# A minibinder on the strands of a Caulobacter DUF11 protein

The binder covered two exposed stretches of β-strand, and the loops beside them, on a DUF11 domain-containing protein from Caulobacter. Strand edges like these offer backbone hydrogen bonds to a partner, whose side chains must then fit the neighbouring surface. Nothing here was measured: the structures and all effects on binding were predicted by a model.

Target sequence: MIKTFLLAAAVAGLLAHSAHAGEATLSTAVFKEVETRAADGKVTTALKPAARVTPGDQVVYVLTYRNGGASPTTGVVINNPIATDLIYAGPADAKPPVVSIDGKTFGPLASLTKTGANGAVPATTADVTTLRWALAQPVPAGGEVQMSFRARLK

Starting binder sequence: SDDDENLLSNEEGSISIEFKSKKKVKKVEYSLFLVNSEDGKEIEVDEDDVEIDIDQDDDGNVSIKISFTKTVKYKKDDYVYVDKIKIIFED

Predicted complex (target, then binder):
């Protein structure tokens, strides 16, 4: 049996009344990713609200775009910087962002290179400074879309 | 005084959202926090320390960019997250 413990207290608890007419919102919630060991030794991963984060902890950022307006919004692009004290640790959902290592060129991480001692070398998650989600579908009036990523505190 | 103090600037951290809408943007409100990773203390960033750039053209293309207006000192292990950006449209 797969048990999923989703504690979205920061996201779900942040004024779930986002249905204010005539507005759109982009909200961010940060969760701590922790391992939970059951009495039978089975290990599962749970998300806890990020009340305290220490070096080495893995966090999940959840961004929620909500369109409370009367009309669809189209062409939605969200850019989210990675703080210098965090290391990007990959996508946390099935729709990965494109990324940048210089704030200028964006693409799948696998497509990016950096300058090494002897020429270009592949970029790694540690090189990522900015994430970008371009939403392919319009967000209808009253609709919302979630995006997420993992990071680790240095 | 900590030797590992860092300085935040608009070049190091800008959150932006772009979209197209037939409704004009009336106002943008926001809350931004620095979180200390060692003790979890949150400090709300003062509006005077943040610059917001809002643009909307005649075709309905909207661009909103939020960045620091000045260098802000923070301890190593602090990081920035966005709590909420609220975009209020004209009726």
């Amino acid at each position: 049996m797969i048990k999923t413990f989703l504690l979205a207290a920061a996201v779900a608890g942040l004024l779930a009344h986002s249905a204010h007419a005539g507005e759109a919102t982009l909200s961010t919630a940060v969760f701590k990713e922790v391992e939970t060991r059951a009495a039978d030794g089975k290990v599962t991963t749970a998300l806890k609200p990020a009340a305290r984060v220490t070096p080495g902890d893995q966090v999940v950022y959840v961004l929620t775009y909500r369109n409370g307006g009367a009309s669809p919004t189209t062409g939605v692009v969200i850019n989210n910087p990675i703080a210098t004290d965090l290391i990007y640790a990959g996508p946390a959902d099935a729709k990965p962002p494109v990324v940048s290592i210089d704030g200028k060129t964006f693409g799948p991480l696998a497509s990016l290179t950096k300058t090494g001692a002897n020429g270009a070398v592949p970029a790694t998650t540690a090189d990522v400074t900015t994430l970008r989600w371009a939403l392919a579908q319009p967000v209808p009036a009253g609709g919302e879309v979630q995006m997420s990523f993992r990071a680790r505190l240095k | 005084s900590d030797d590992d103090e860092n300085l935040l600037s608009n070049e190091e951290g800008s959150i932006s959202i772009e979209f197209k809408s037939k409704k004009k943007v009336k106002k943008v409100e926001y809350s931004l926090f620095l979180v200390n990773s060692e003790d979890g203390k949150e400090i709300e960033v003062d509006e005077d320390d943040v610059e917001i750039d809002i643009d909307q053209d005649d075709d309905g293309n909207v661009s909103i960019k939020i960045s620091f207006t000045k260098t802000v000192k923070y301890k190593k292990d602090d990081y920035v997250y966005v709590d909420k950006i609220k975009i209020i449209f004209e009726d």

The binder's first strand paired with target T74, V77 and N79, and its sixth strand with target G22, A24, L26 and T28. A script chose the substitutions in this 91-residue minibinder. Each mutant was built on, and compared with, the best design so far, called the incumbent.

## The sixth strand and nearby loops

The first mutant combined S to A at position 14, in the first strand, with D to F at position 83, in the sixth, and was predicted to strengthen binding. Binder residue 14 stayed at the fringe of the interface. Phenylalanine kept the aspartate's backbone pairing and added packing against target L26 and T28, plausibly covering nonpolar surface that a carboxylate suited poorly. Both substitutions were carried forward.

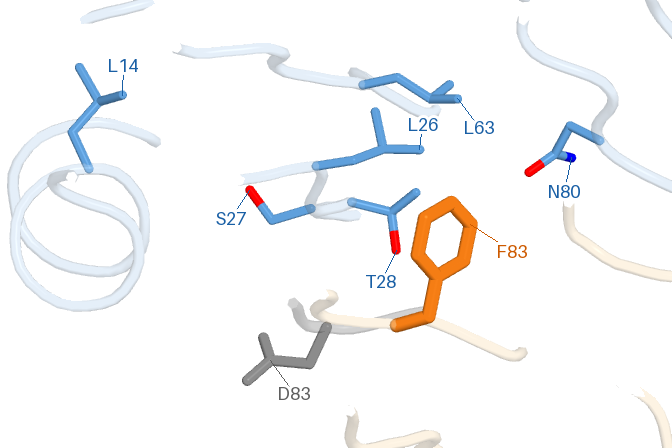
D to F at position 83, with the old side chain gray, the new one orange, and target residues including L26 and T28 blue. Only one of the repeated predictions is pictured each time, with dashes for its possible hydrogen bonds; the discussion ignores those that don't recur across predictions.

Changing F to N at position 83 and I to T at position 85 was predicted to be harmless. Both polar residues lost packing on target L26 but kept their backbone pairing, and asparagine hydrogen-bonded to target T28. In the shifted pose, binder I15 reached target L26, perhaps compensating. The incumbent stayed.

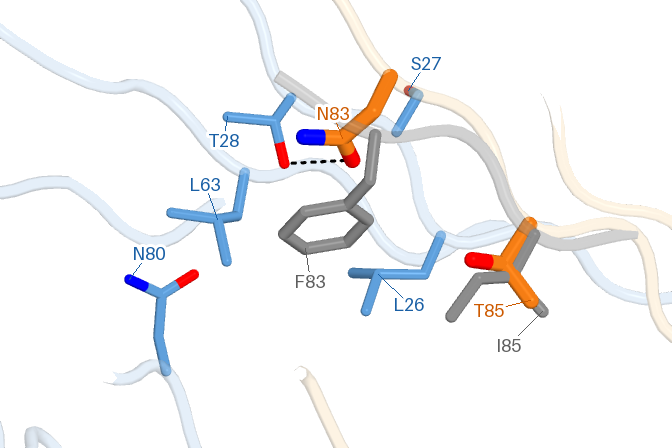
F to N at position 83 and I to T at position 85, beside target L26 and T28.

D to Q at loop position 77, V to Y at position 80 and K to F at position 86 brought no clear predicted change and were not retained. Glutamine settled against target R52, and tyrosine met target F31 where valine had met V30. Phenylalanine kept the lysine's contact with target T25 but lost E23, so the exchanges may have cancelled out.

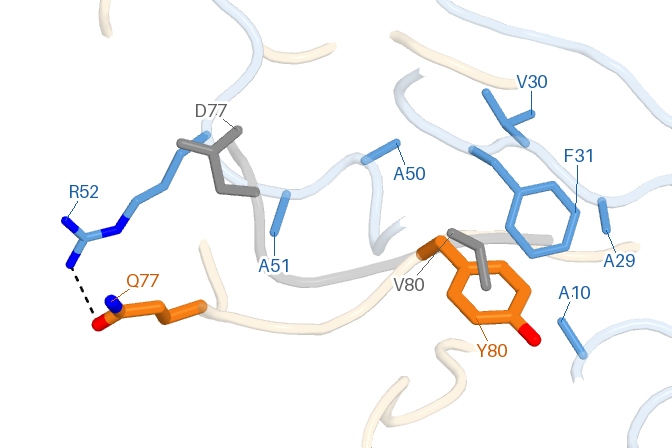
V to Y at position 80 and D to Q at position 77 near target F31 and R52, with the old binder laid onto the new pose.

A mutant with N to Y at loop position 6, F to I at position 83 and F to Q at position 89 was expected neither to help nor to hurt. Tyrosine gained a footing on the target loop from A50 to V53. Against that, isoleucine kept only backbone pairing with target T28, and glutamine gave up the ring's packing around target G22 to A24. The incumbent was unchanged.

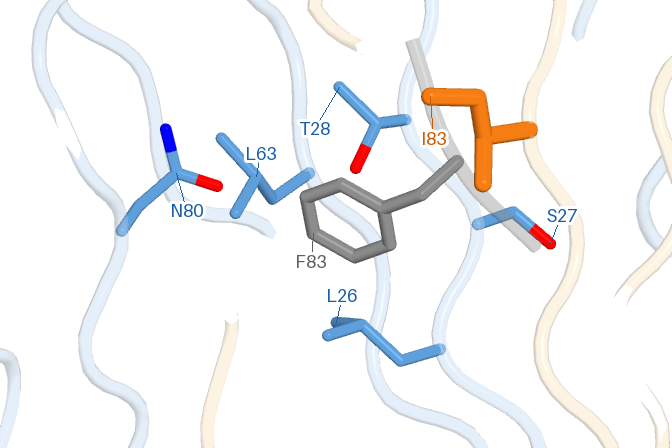
F to I at position 83, near target L26 and T28.

E to D at position 18, in the first strand, with F to A at position 89, in the sixth, was predicted to be harmless but was not adopted. Aspartate preserved the backbone bond to target V77, while alanine made no lasting contact. The pose shifted, and new interactions, including a salt bridge from binder D77 to target R52, may have offset the missing ring.

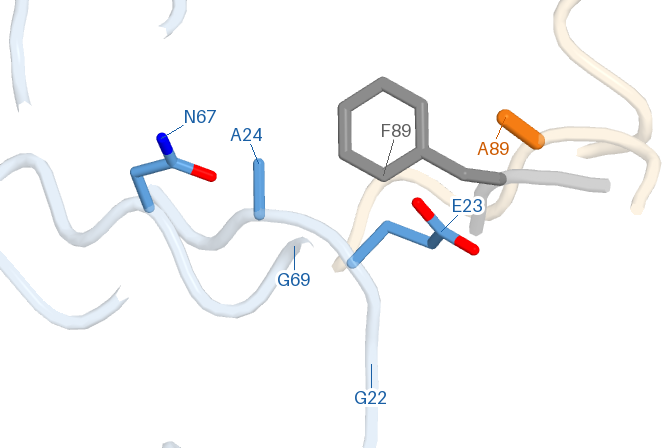
F to A at position 89, near target G22, E23 and A24.

E to Q at position 12 and E to V at position 38, both in loops, together with K to S at position 84, left predicted binding about level. Glutamine still lay against target T84. Valine lost a salt bridge to target R52, and serine lost the lysine's hydrogen bond to the backbone of target A16, suggesting that neither interaction was essential. The incumbent remained.

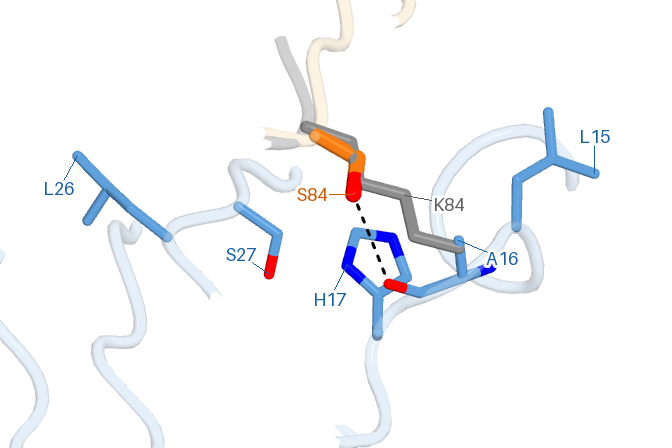
K to S at position 84, near target A16 and S27.

S to E at loop position 37, F to R at position 83 and K to R at position 86 produced a predicted gain. Glutamate rested on target P49, replacing the serine's hydrogen bonds to target V53. Binder R83 held on to target T28 but left L26, while binder R86 formed a salt bridge with target E23. That charge pairing was a plausible contributor, although its effect was not isolated. This mutant became the incumbent.

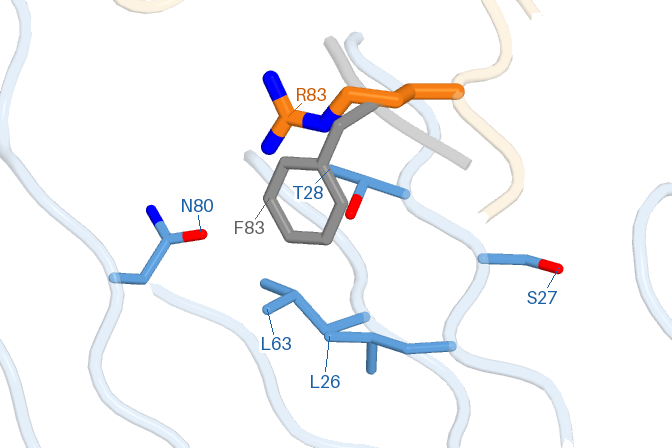
F to R at position 83, near target L26, T28 and N80.

## The two strand edges together

I to Y at position 15, in the first strand, and Y to I at position 81, in the sixth, were together predicted to weaken binding and were dropped. The new tyrosine touched target N80 as well as P81, and the new isoleucine gained backbone pairing with target V30. Binder E12 lost contact with target T84, but the contacts did not readily explain the result.

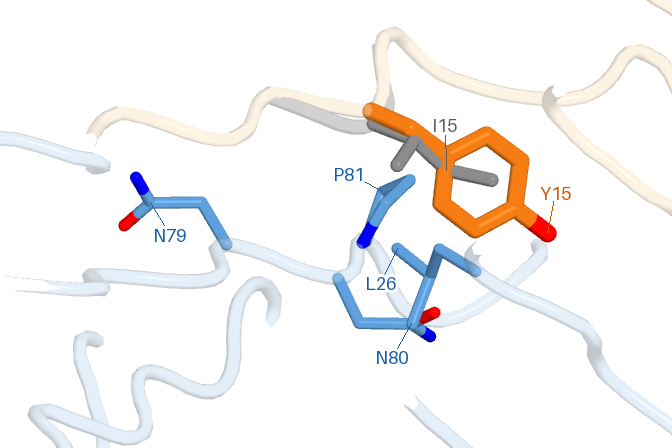
I to Y at position 15, beside target N80 and P81.

N to M at loop position 10, F to T at position 19 and R to K at position 86 gave a large predicted loss. Methionine found no stable partner. Threonine hydrogen-bonded to the backbone of target T74 but gave up the ring's packing on target T73 and V76, and lysine touched target E23 without the salt bridge. Lost nonpolar cover at the end of the first strand was one likely cost. None was kept.

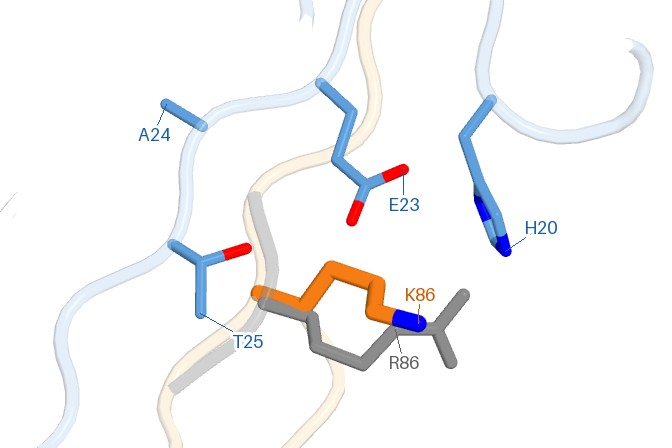
R to K at position 86, near target E23 and T25.

The loop substitutions E to D at position 11 and E to D at position 37, with Y to W at position 81, were predicted to be neutral. Binder D11 gained hydrogen bonds to target T84, and binder D37 extended its contact from target P49 to A50 and A51. Tryptophan, like the tyrosine before it, only grazed target V30. The cost of stripping water from carboxylates may have offset the added contacts, and the incumbent stood.

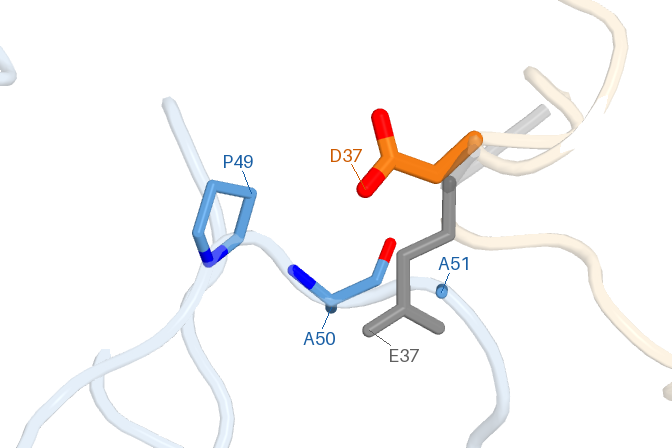
E to D at position 37 near target P49, A50 and A51, with the old binder laid onto the new pose.

Combining E to D at position 11, R to K at position 83 and I to V at position 87 was expected to hurt greatly. This time aspartate merely brushed target P81. Lysine and valine kept the sixth strand's backbone pairing but lost packing on target T28 and A24, respectively, and binder F19 slipped off target T73 as the pose moved. Backbone pairing alone apparently could not preserve the fit, and the mutant was discarded.

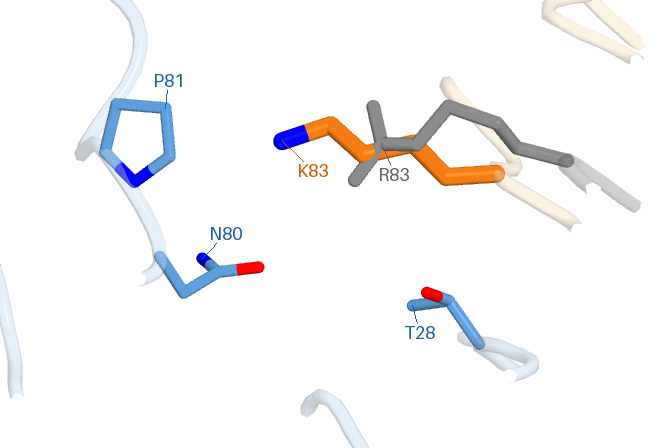
R to K at position 83, near target T28, N80 and P81.

I to W at position 17, F to L at position 19 and Y to L at position 79 were predicted to be very harmful as a set and were rejected. Tryptophan reached beyond target L26 to Y65 and I78, while binder residue 79, in the sixth strand, remained marginal. Binder L19 kept target V76 but lost T73. This again suggested a need for phenylalanine there, although the bulky tryptophan might also have displaced the first strand.

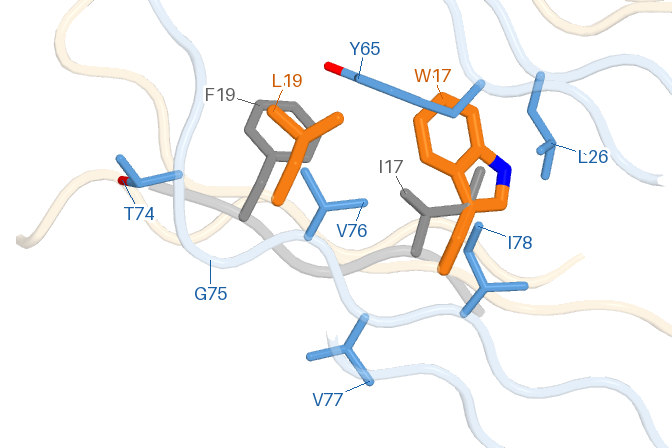
I to W at position 17 and F to L at position 19, near target L26, Y65, V76 and I78.

## Along the target strand from G22 to T28

Predicted binding hardly moved with A to M at position 14, I to V at position 85 and R to Y at position 86. Methionine stayed peripheral, and the shorter valine lost packing on target L26. Tyrosine lay against target T25 without the arginine's salt bridge to E23, which therefore seemed replaceable. The incumbent was retained.

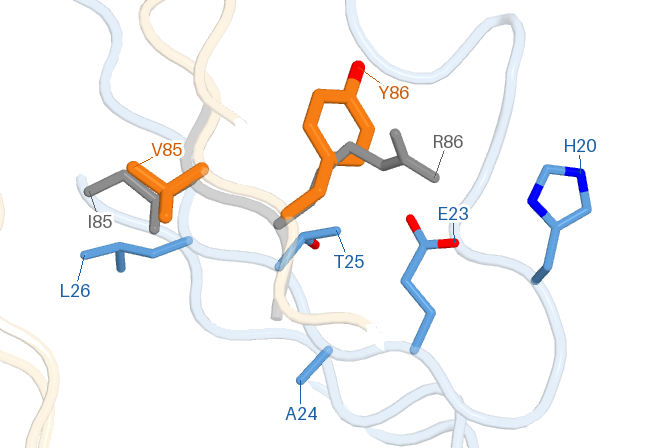
R to Y at position 86 and I to V at position 85, beside target E23, T25 and L26.

D to H at loop position 4, R to T at position 83 and R to M at position 86 were predicted to be harmless, without displacing the incumbent. Histidine made no steady contact, threonine kept only backbone pairing with target T28, and methionine replaced the salt bridge with packing on target E23. New contacts from binder L7 to target Y61 and L86 may have compensated in the shifted pose.

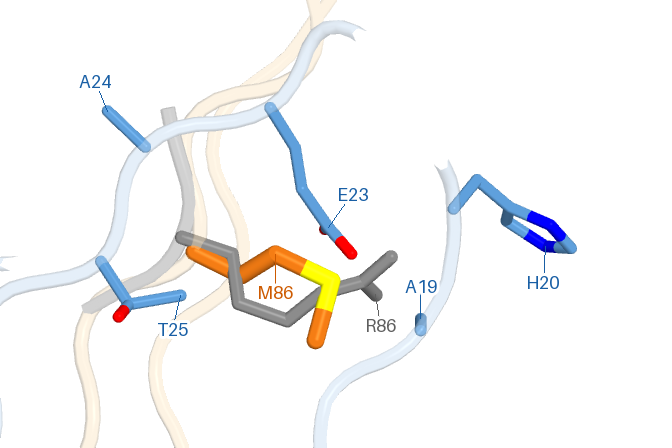
R to M at position 86, near target E23 and T25.

V to A at position 80 with I to Y at position 87 yielded neither a predicted gain nor a loss, and was set aside. Alanine lost target L14 and F31, kept P49 and picked up A50. Tyrosine preserved packing on target A24 and extended it to T25 and L26, suggesting room for a larger side chain at this site.

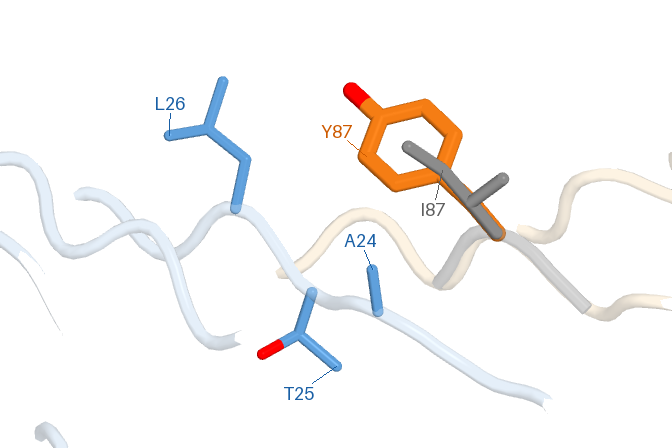
I to Y at position 87, against target A24, T25 and L26.

## Around target V77 to P81

D to N at loop position 3, A to M at position 14 and E to Y at position 18 were jointly predicted to be helpful. Asparagine had no steady contact, and methionine only skimmed target N79 and P81. Tyrosine kept the backbone bond to target V77 and added packing against it. An aromatic ring on an exposed valine offered the likeliest explanation, though it was not tested alone. All three substitutions entered the incumbent.

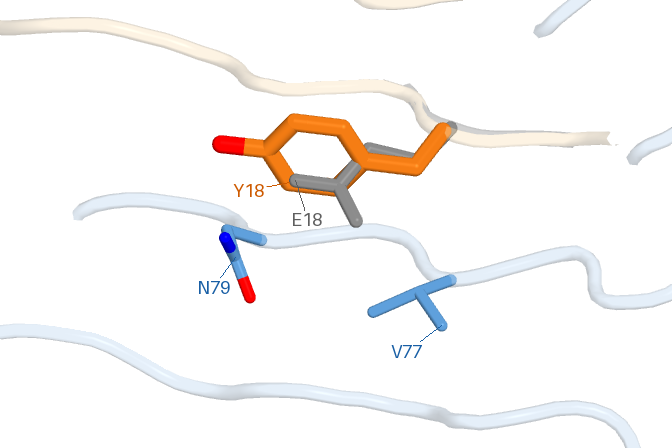
E to Y at position 18, beside target V77 and N79.

Y to E at position 18, R to F at position 83 and I to Y at position 85 brought a predicted loss and were not kept. Local contacts explained little: glutamate still touched target V77, tyrosine still covered target L26, and phenylalanine gained target V30. Changes elsewhere may have mattered, as binder L7 left target V30 and binder F89 lost its backbone bond to target G22.

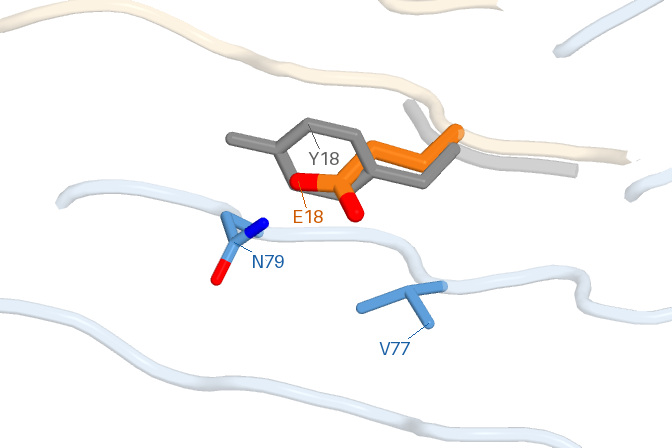
Y to E at position 18, beside target V77 and N79.

A mutant carrying I to V at position 15, K to D at loop position 75 and R to F at position 83 was expected to hurt. Valine only grazed target P81, where isoleucine had packed, and phenylalanine added nothing to the backbone pairing with target T28. Binder L7 and F89 also lost contacts. A new salt bridge from the aspartate to target R52 apparently did not make up the difference, and the incumbent held.

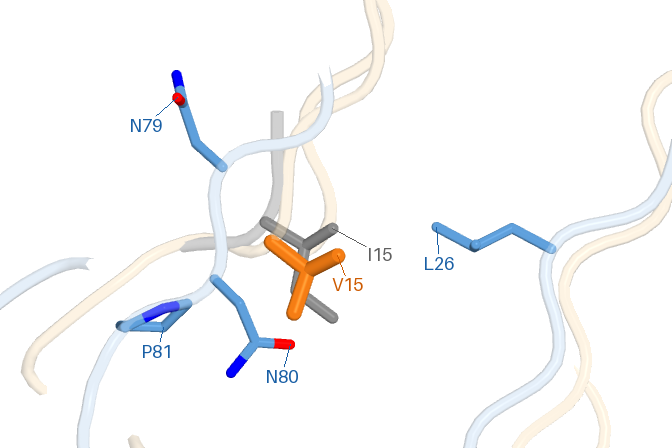
I to V at position 15, near target L26, N80 and P81.

## The whole interface

The best design was the mutant that introduced binder N3, M14 and Y18, having inherited E37, R83 and R86. It was predicted to bind far better than the starting design, with a confidently modelled interface.

Final binder sequence: SDNDENLLSNEEGMISIYFKSKKKVKKVEYSLFLVNEEDGKEIEVDEDDVEIDIDQDDDGNVSIKISFTKTVKYKKDDYVYVRKIRIIFED

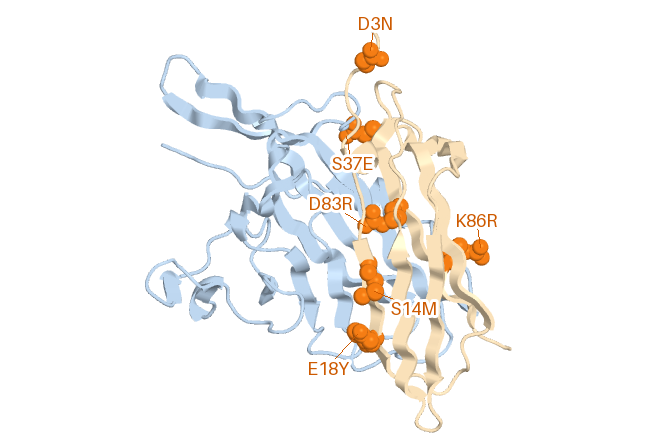
The final complex, with the target pale blue, the binder pale orange, and side chains that differ from the start as orange spheres.

The predictions favored a binder that paired with both target strand edges and covered the adjacent nonpolar surface. Because substitutions came in groups, preferences at single positions remained inferences. On the binder's first strand, they pointed to isoleucine at 15 against target P81, tyrosine at 18 over target V77, and phenylalanine at 19 on target T73 and V76. On the sixth, they pointed to a side chain at 87 large enough to pack on target A24, such as isoleucine or tyrosine. Arginine suited 83 and 86, the latter facing target E23, although some uncharged replacements were tolerated at both.

The changes to avoid were a smaller residue at binder position 19 or valine at 87, which appeared only in mutants with large predicted losses, and tyrosine or valine at 15. Restoring phenylalanine at 83 also accompanied predicted losses. Extra contacts with the target loop around R52 brought no reliable benefit, so the predictions favored preserving close side-chain packing along the paired strands.